Side-chain changes in a minibinder against bleomycin resistance protein

The starting design was a 72-residue minibinder that rested its second helix on a β-sheet of bleomycin resistance protein from Actinomycetes and paired its second strand with the edge of that sheet. All structures and binding effects described here were predicted from computer models, not measured.

Target sequence: MISHPDPKTMASRLRTGLAAQGTAIGHSQALEFVAAQLGYRDWNTCAAAADSASPTTIPILRTFPGEEAERFYVEYLGFAVDWEHRFADGMPLYRQVSRGRCVLHLSEHHGDATPGAAVRIEVADVAALQHELGASAVYPLRPGIDRQAWGDDLVLPDPFGNRLIFHSPRVG

Starting binder sequence: SKRYRISVQLDEPLTLEETVAAIRAKADEVLADASPAAHARFEEFLRYYELWMEAKGLKEAKGVPDLRFRVN

On the binder's helix, F45, Y48, Y49, W52 and M53 covered an aromatic patch formed by the target's W83, H85, F87, Y94 and H105. Around them, binder R41 and K56 formed salt bridges with target D82 and D112, and binder E44 hydrogen-bonded to target Q96. On the strand, binder D66 and R68 paired through their backbones with target R86 and E84, while F69 lay against target W83. Each candidate was compared with the parent sequence, meaning the best design up to that point.

The first candidate combined F45Y and F69Y and scored below the parent sequence. Both phenylalanines had touched target W83, and F45 had also met H85. The new hydroxyls may have been hard to accommodate against these rings, but no reliable pose emerged to show it.

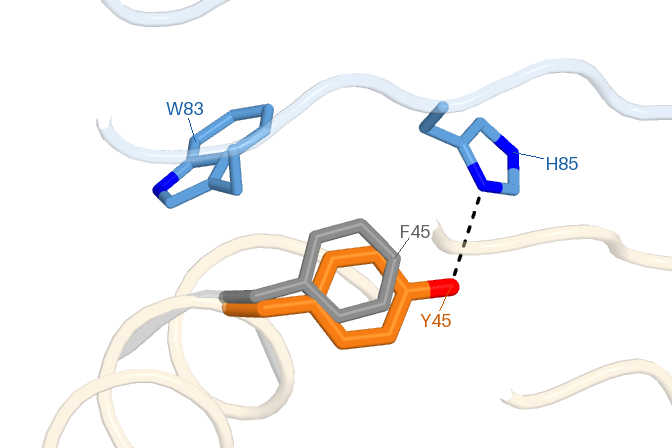
F45Y beside target W83 and H85, with the old side chain gray, the new one orange and target residues blue. Here and below, any dashes link polar atoms that lie close in one sampled model; the text follows the consensus of the predictions, so the two can differ.

P36E, D66E and L67A together were expected to hurt binding. Helix residue P36 had no stable target contact, D66 paired with target R86, and L67 only grazed the target strand. The candidate's placement was uncertain, leaving the cause unresolved.

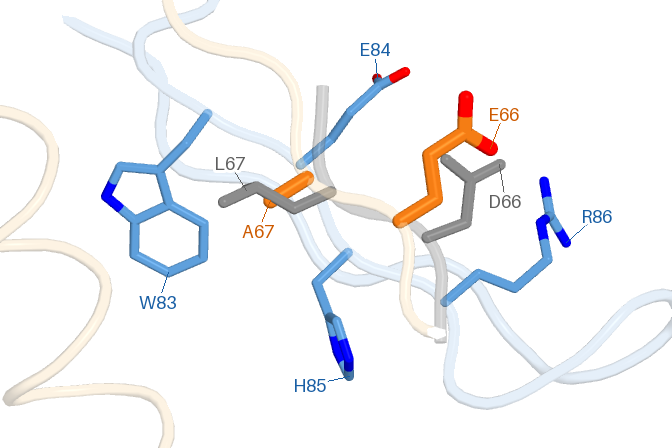
D66E and L67A with target W83, E84, H85 and R86.

With E44H, V64Y and D66Y, the design was expected to be a much weaker binder. The mutations replaced the hydrogen-bond partner of target Q96 and put large rings in the binder's loop and strand, near target R86 to D89. Crowding was conceivable, though the complex could not be modelled with confidence.

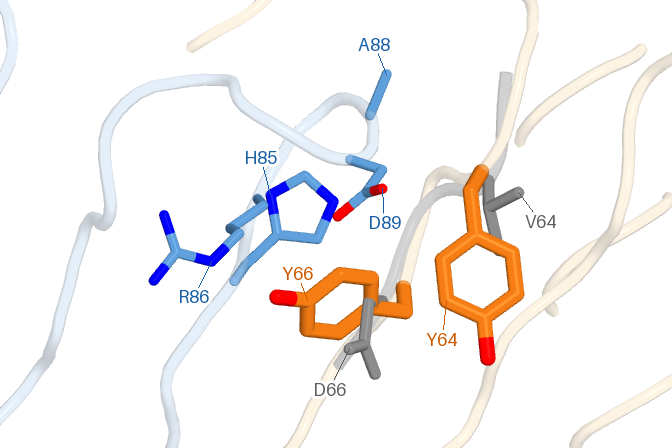
D66Y and V64Y, overlaid on the earlier pose, with target H85, R86, A88 and D89.

A candidate carrying R47F, K56I and K62S was inferior by the score. Position 47 stayed clear of the target, and loop position 62 remained marginal. K56 had touched target H109 and paired with D112, whereas isoleucine met only F87. Binder W52 gained a hydrogen bond to D112 but left H85. Losing the lysine's polar tip plausibly contributed.

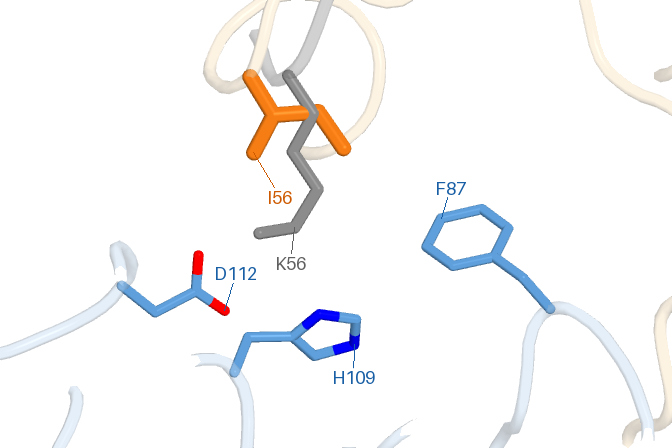
K56I with target F87, H109 and D112.

The pair L67K and R70V scored below the parent sequence. Both original strand residues had only brushed the target, L67 near W83 to H85 and R70 near V81 and D82. Such faint contacts did not explain the result, and the new pose was unreliable.

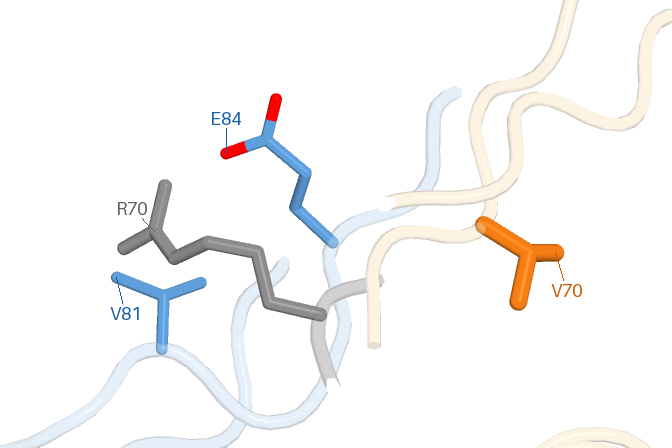
R70V, overlaid on the earlier pose, with target V81 and E84.

H39R, D66S and L67I made a design expected to be a weaker binder. H39, on the helix, had no steady partner, while the other mutations fell where the strands paired. Serine and isoleucine can both supply backbone hydrogen bonds, so without a dependable pose the reason stayed unclear.

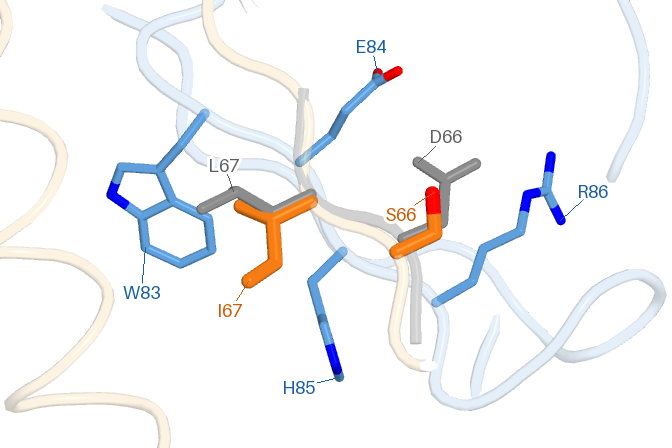
D66S and L67I with target W83, E84, H85 and R86.

Combining A40Q with F45Q was expected to hurt greatly. A40 had made no lasting contact, but F45 had lain against target W83 and H85. No trustworthy pose resulted; a polar amide may have been a poor substitute for a hydrophobic group there.

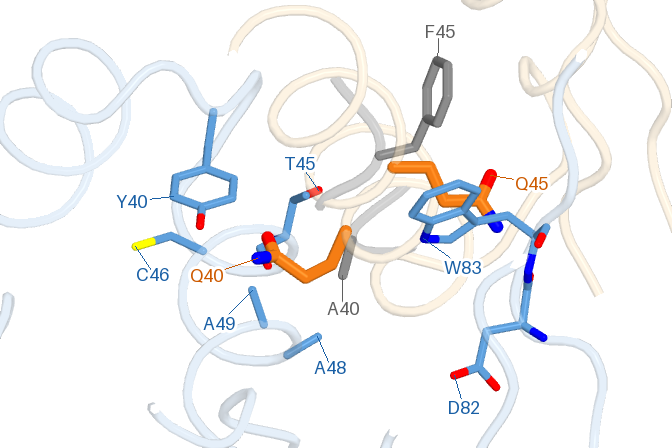
F45Q and A40Q, overlaid on the earlier pose, with target Y40, T45, C46, A48, A49, D82 and W83.

F45Y returned alongside V64I, and the candidate was inferior by the score. V64 had merely skimmed the target's loop, and the pose was again uncertain. Every polar addition tried at position 45 had now accompanied a decline, although none was tested alone.

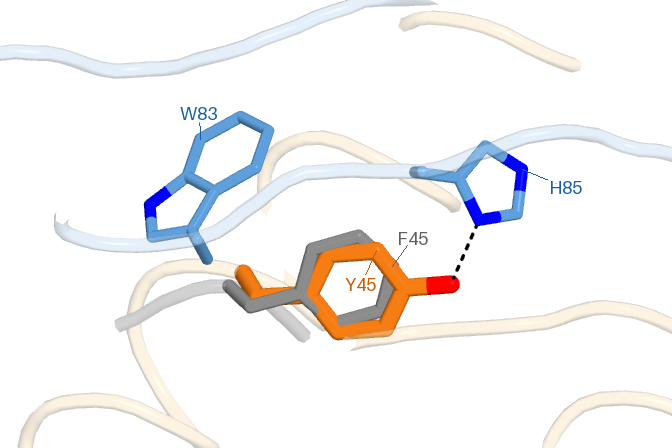
F45Y with target W83 and H85.

The candidate with W52R and V64K scored far above the parent sequence. W52 had packed against target W83, H85, F87 and Y94. Arginine kept the F87 and Y94 contacts and hydrogen-bonded to H85, while K64 stayed peripheral and binder L58 left F87. Arginine's flat guanidinium group can lie against rings while donating hydrogen bonds, which made it the likelier contributor, though its effect was not isolated. Both mutations were carried forward.

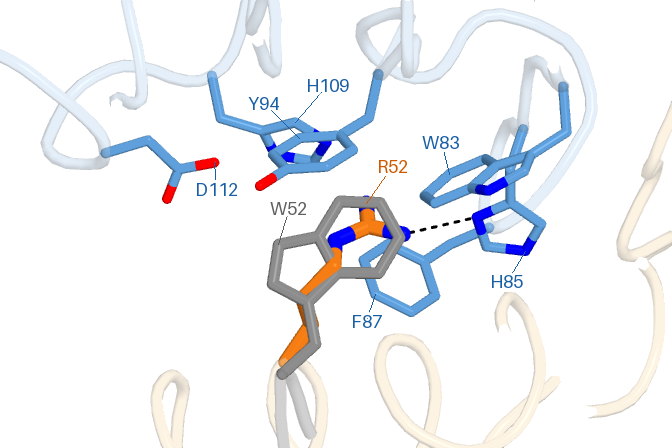
W52R with target W83, H85, F87, Y94, H109 and D112.

On this new parent sequence, K56Y, D66T and R68K were expected to hurt. Y56 still touched target F87 and H109 and replaced the D112 salt bridge with a hydrogen bond. Both strand positions kept their backbone pairing. Binder L58 regained F87, and binder R41 lost W83. These exchanges offered no clear explanation.

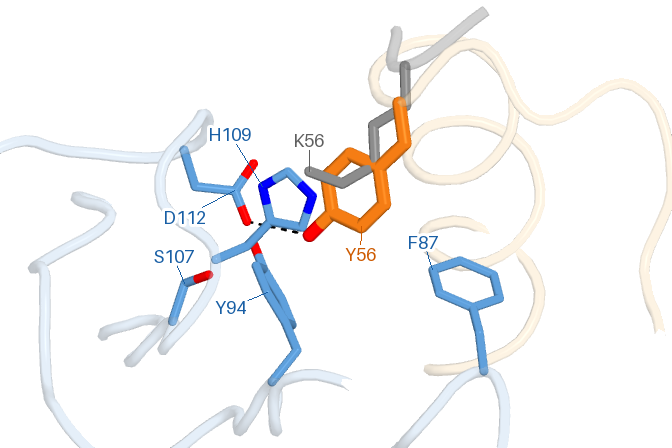
K56Y with target F87, Y94, S107, H109 and D112.

H39A, K56F and R68E gave a candidate far inferior by the score. In the parent sequence, H39 had hydrogen-bonded to the target's R41, a contact that alanine lost. F56 met target F87 and H109 but could not hydrogen-bond to D112; binder R52 paired with that aspartate and gave up its bond to H85. E68 kept its backbone pairing but brought a negative charge close to target E84, so repulsion may have compounded the losses.

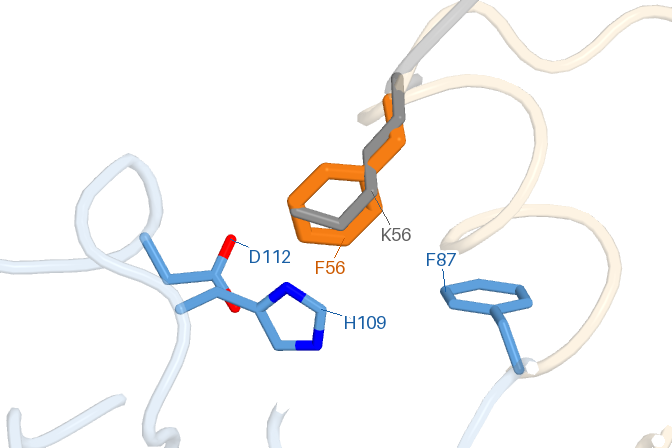
K56F with target F87, H109 and D112.

With Y48V and L67M, the design scored below the parent sequence. Y48 had reached target I58, W83 and H105, and the shorter valine no longer met I58. Methionine turned a glancing contact into packing against target H85. Reduced coverage at position 48 seemed the likelier cost.

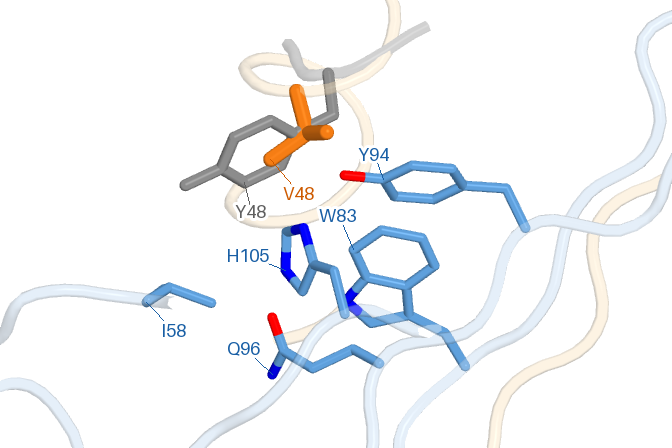
Y48V with target I58, W83, Y94, Q96 and H105.

R41K, together with the reversion R52W, was expected to make a much weaker binder. Binder R41 had packed against target D82 and W83 and formed a salt bridge with D82, whereas lysine scarcely reached either. The restored tryptophan touched F87 and H109 but lacked arginine's H85 hydrogen bond and Y94 contact. Either loss, or both, could have mattered.

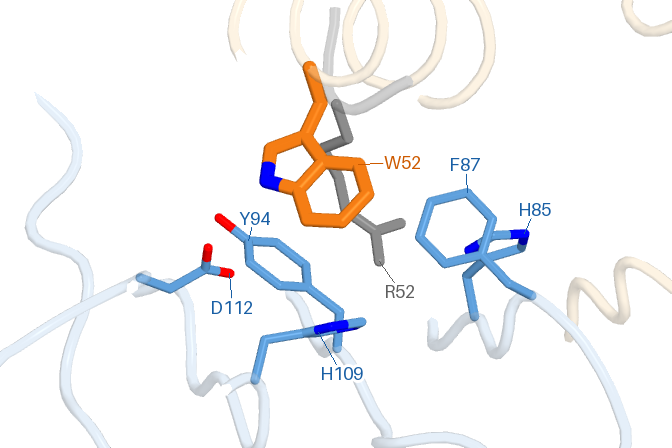
R52W with target H85, F87, Y94, H109 and D112.

The strand mutations L67M, F69L and R70Q were expected to help. M67 again packed against target H85, and Q70 made a backbone hydrogen bond with D82, extending the strand pairing. L69 only grazed W83, where phenylalanine had packed. Elsewhere, binder A40 met target A48 and binder L58 regained F87, though binder E44 came close to the like-charged D82. The longer pairing and added packing may have outweighed the drawbacks. All three mutations entered the parent sequence.

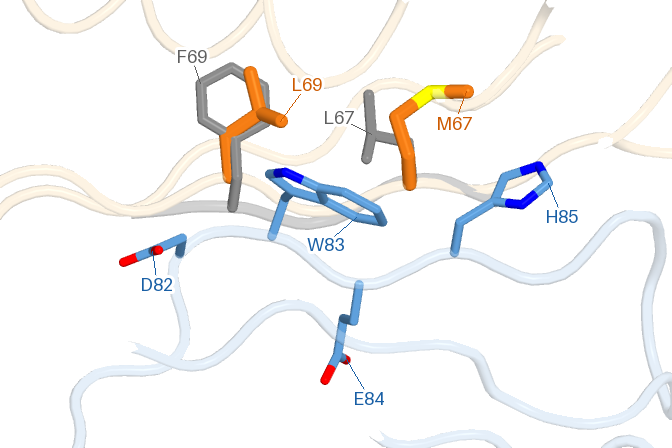
L67M and F69L with target D82, W83, E84 and H85.

Adding F45M and K56Y produced a candidate superior by the score. Methionine preserved the hydrophobic contact with target W83 and H85. Y56 gave up lysine's salt bridge but packed against F87, H109 and G111, hydrogen-bonding to the D112 side chain and the backbone of G111 and D112. Binder R52 now bridged to D112, K64 paired through its backbone with D89, and E44 bonded to W83 and escaped the repulsion from D82. Contacts from binder Y48 to I58 and R52 to H109 were lost. Because K56Y had also appeared in a lower-scoring candidate, any benefit probably depended on the accompanying residues. Both mutations were kept.

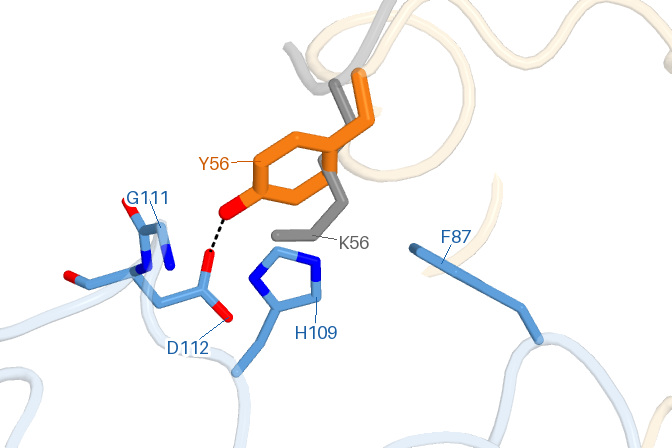
K56Y with target F87, H109, G111 and D112.

That candidate was the best overall. It carried F45M, W52R, K56Y, V64K, L67M, F69L and R70Q, had a confidently modelled interface, and was expected to be a much stronger binder than the starting design.

Final binder sequence: SKRYRISVQLDEPLTLEETVAAIRAKADEVLADASPAAHARFEEMLRYYELRMEAYGLKEAKGKPDMRLQVN

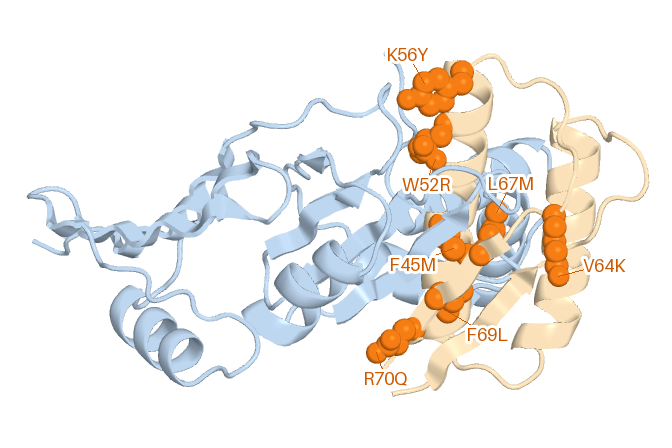
The whole final complex, with the target pale blue, the binder pale orange and side chains that differ from the start as orange spheres.

The predictions favored hydrophobic and aromatic cover for the target's W83, H85, F87 and H105, supplied by binder M45, Y48, Y49, M53, L58, M67 and L69. They favored arginine at binder position 41 for target D82, arginine at 52 for H85, Y94 and D112, and a long hydrogen-bond donor at 56, with tyrosine suiting the final context. Backbone pairing from binder positions 64, 66, 68 and 70 to target D89, R86, E84 and D82 completed the interface. With the caution that mutations were always tested in groups, the predictions argued against a polar group at 45, a small side chain at 48, a purely nonpolar one at 56, replacement of D66, and a negative charge at 68 beside the target's E84.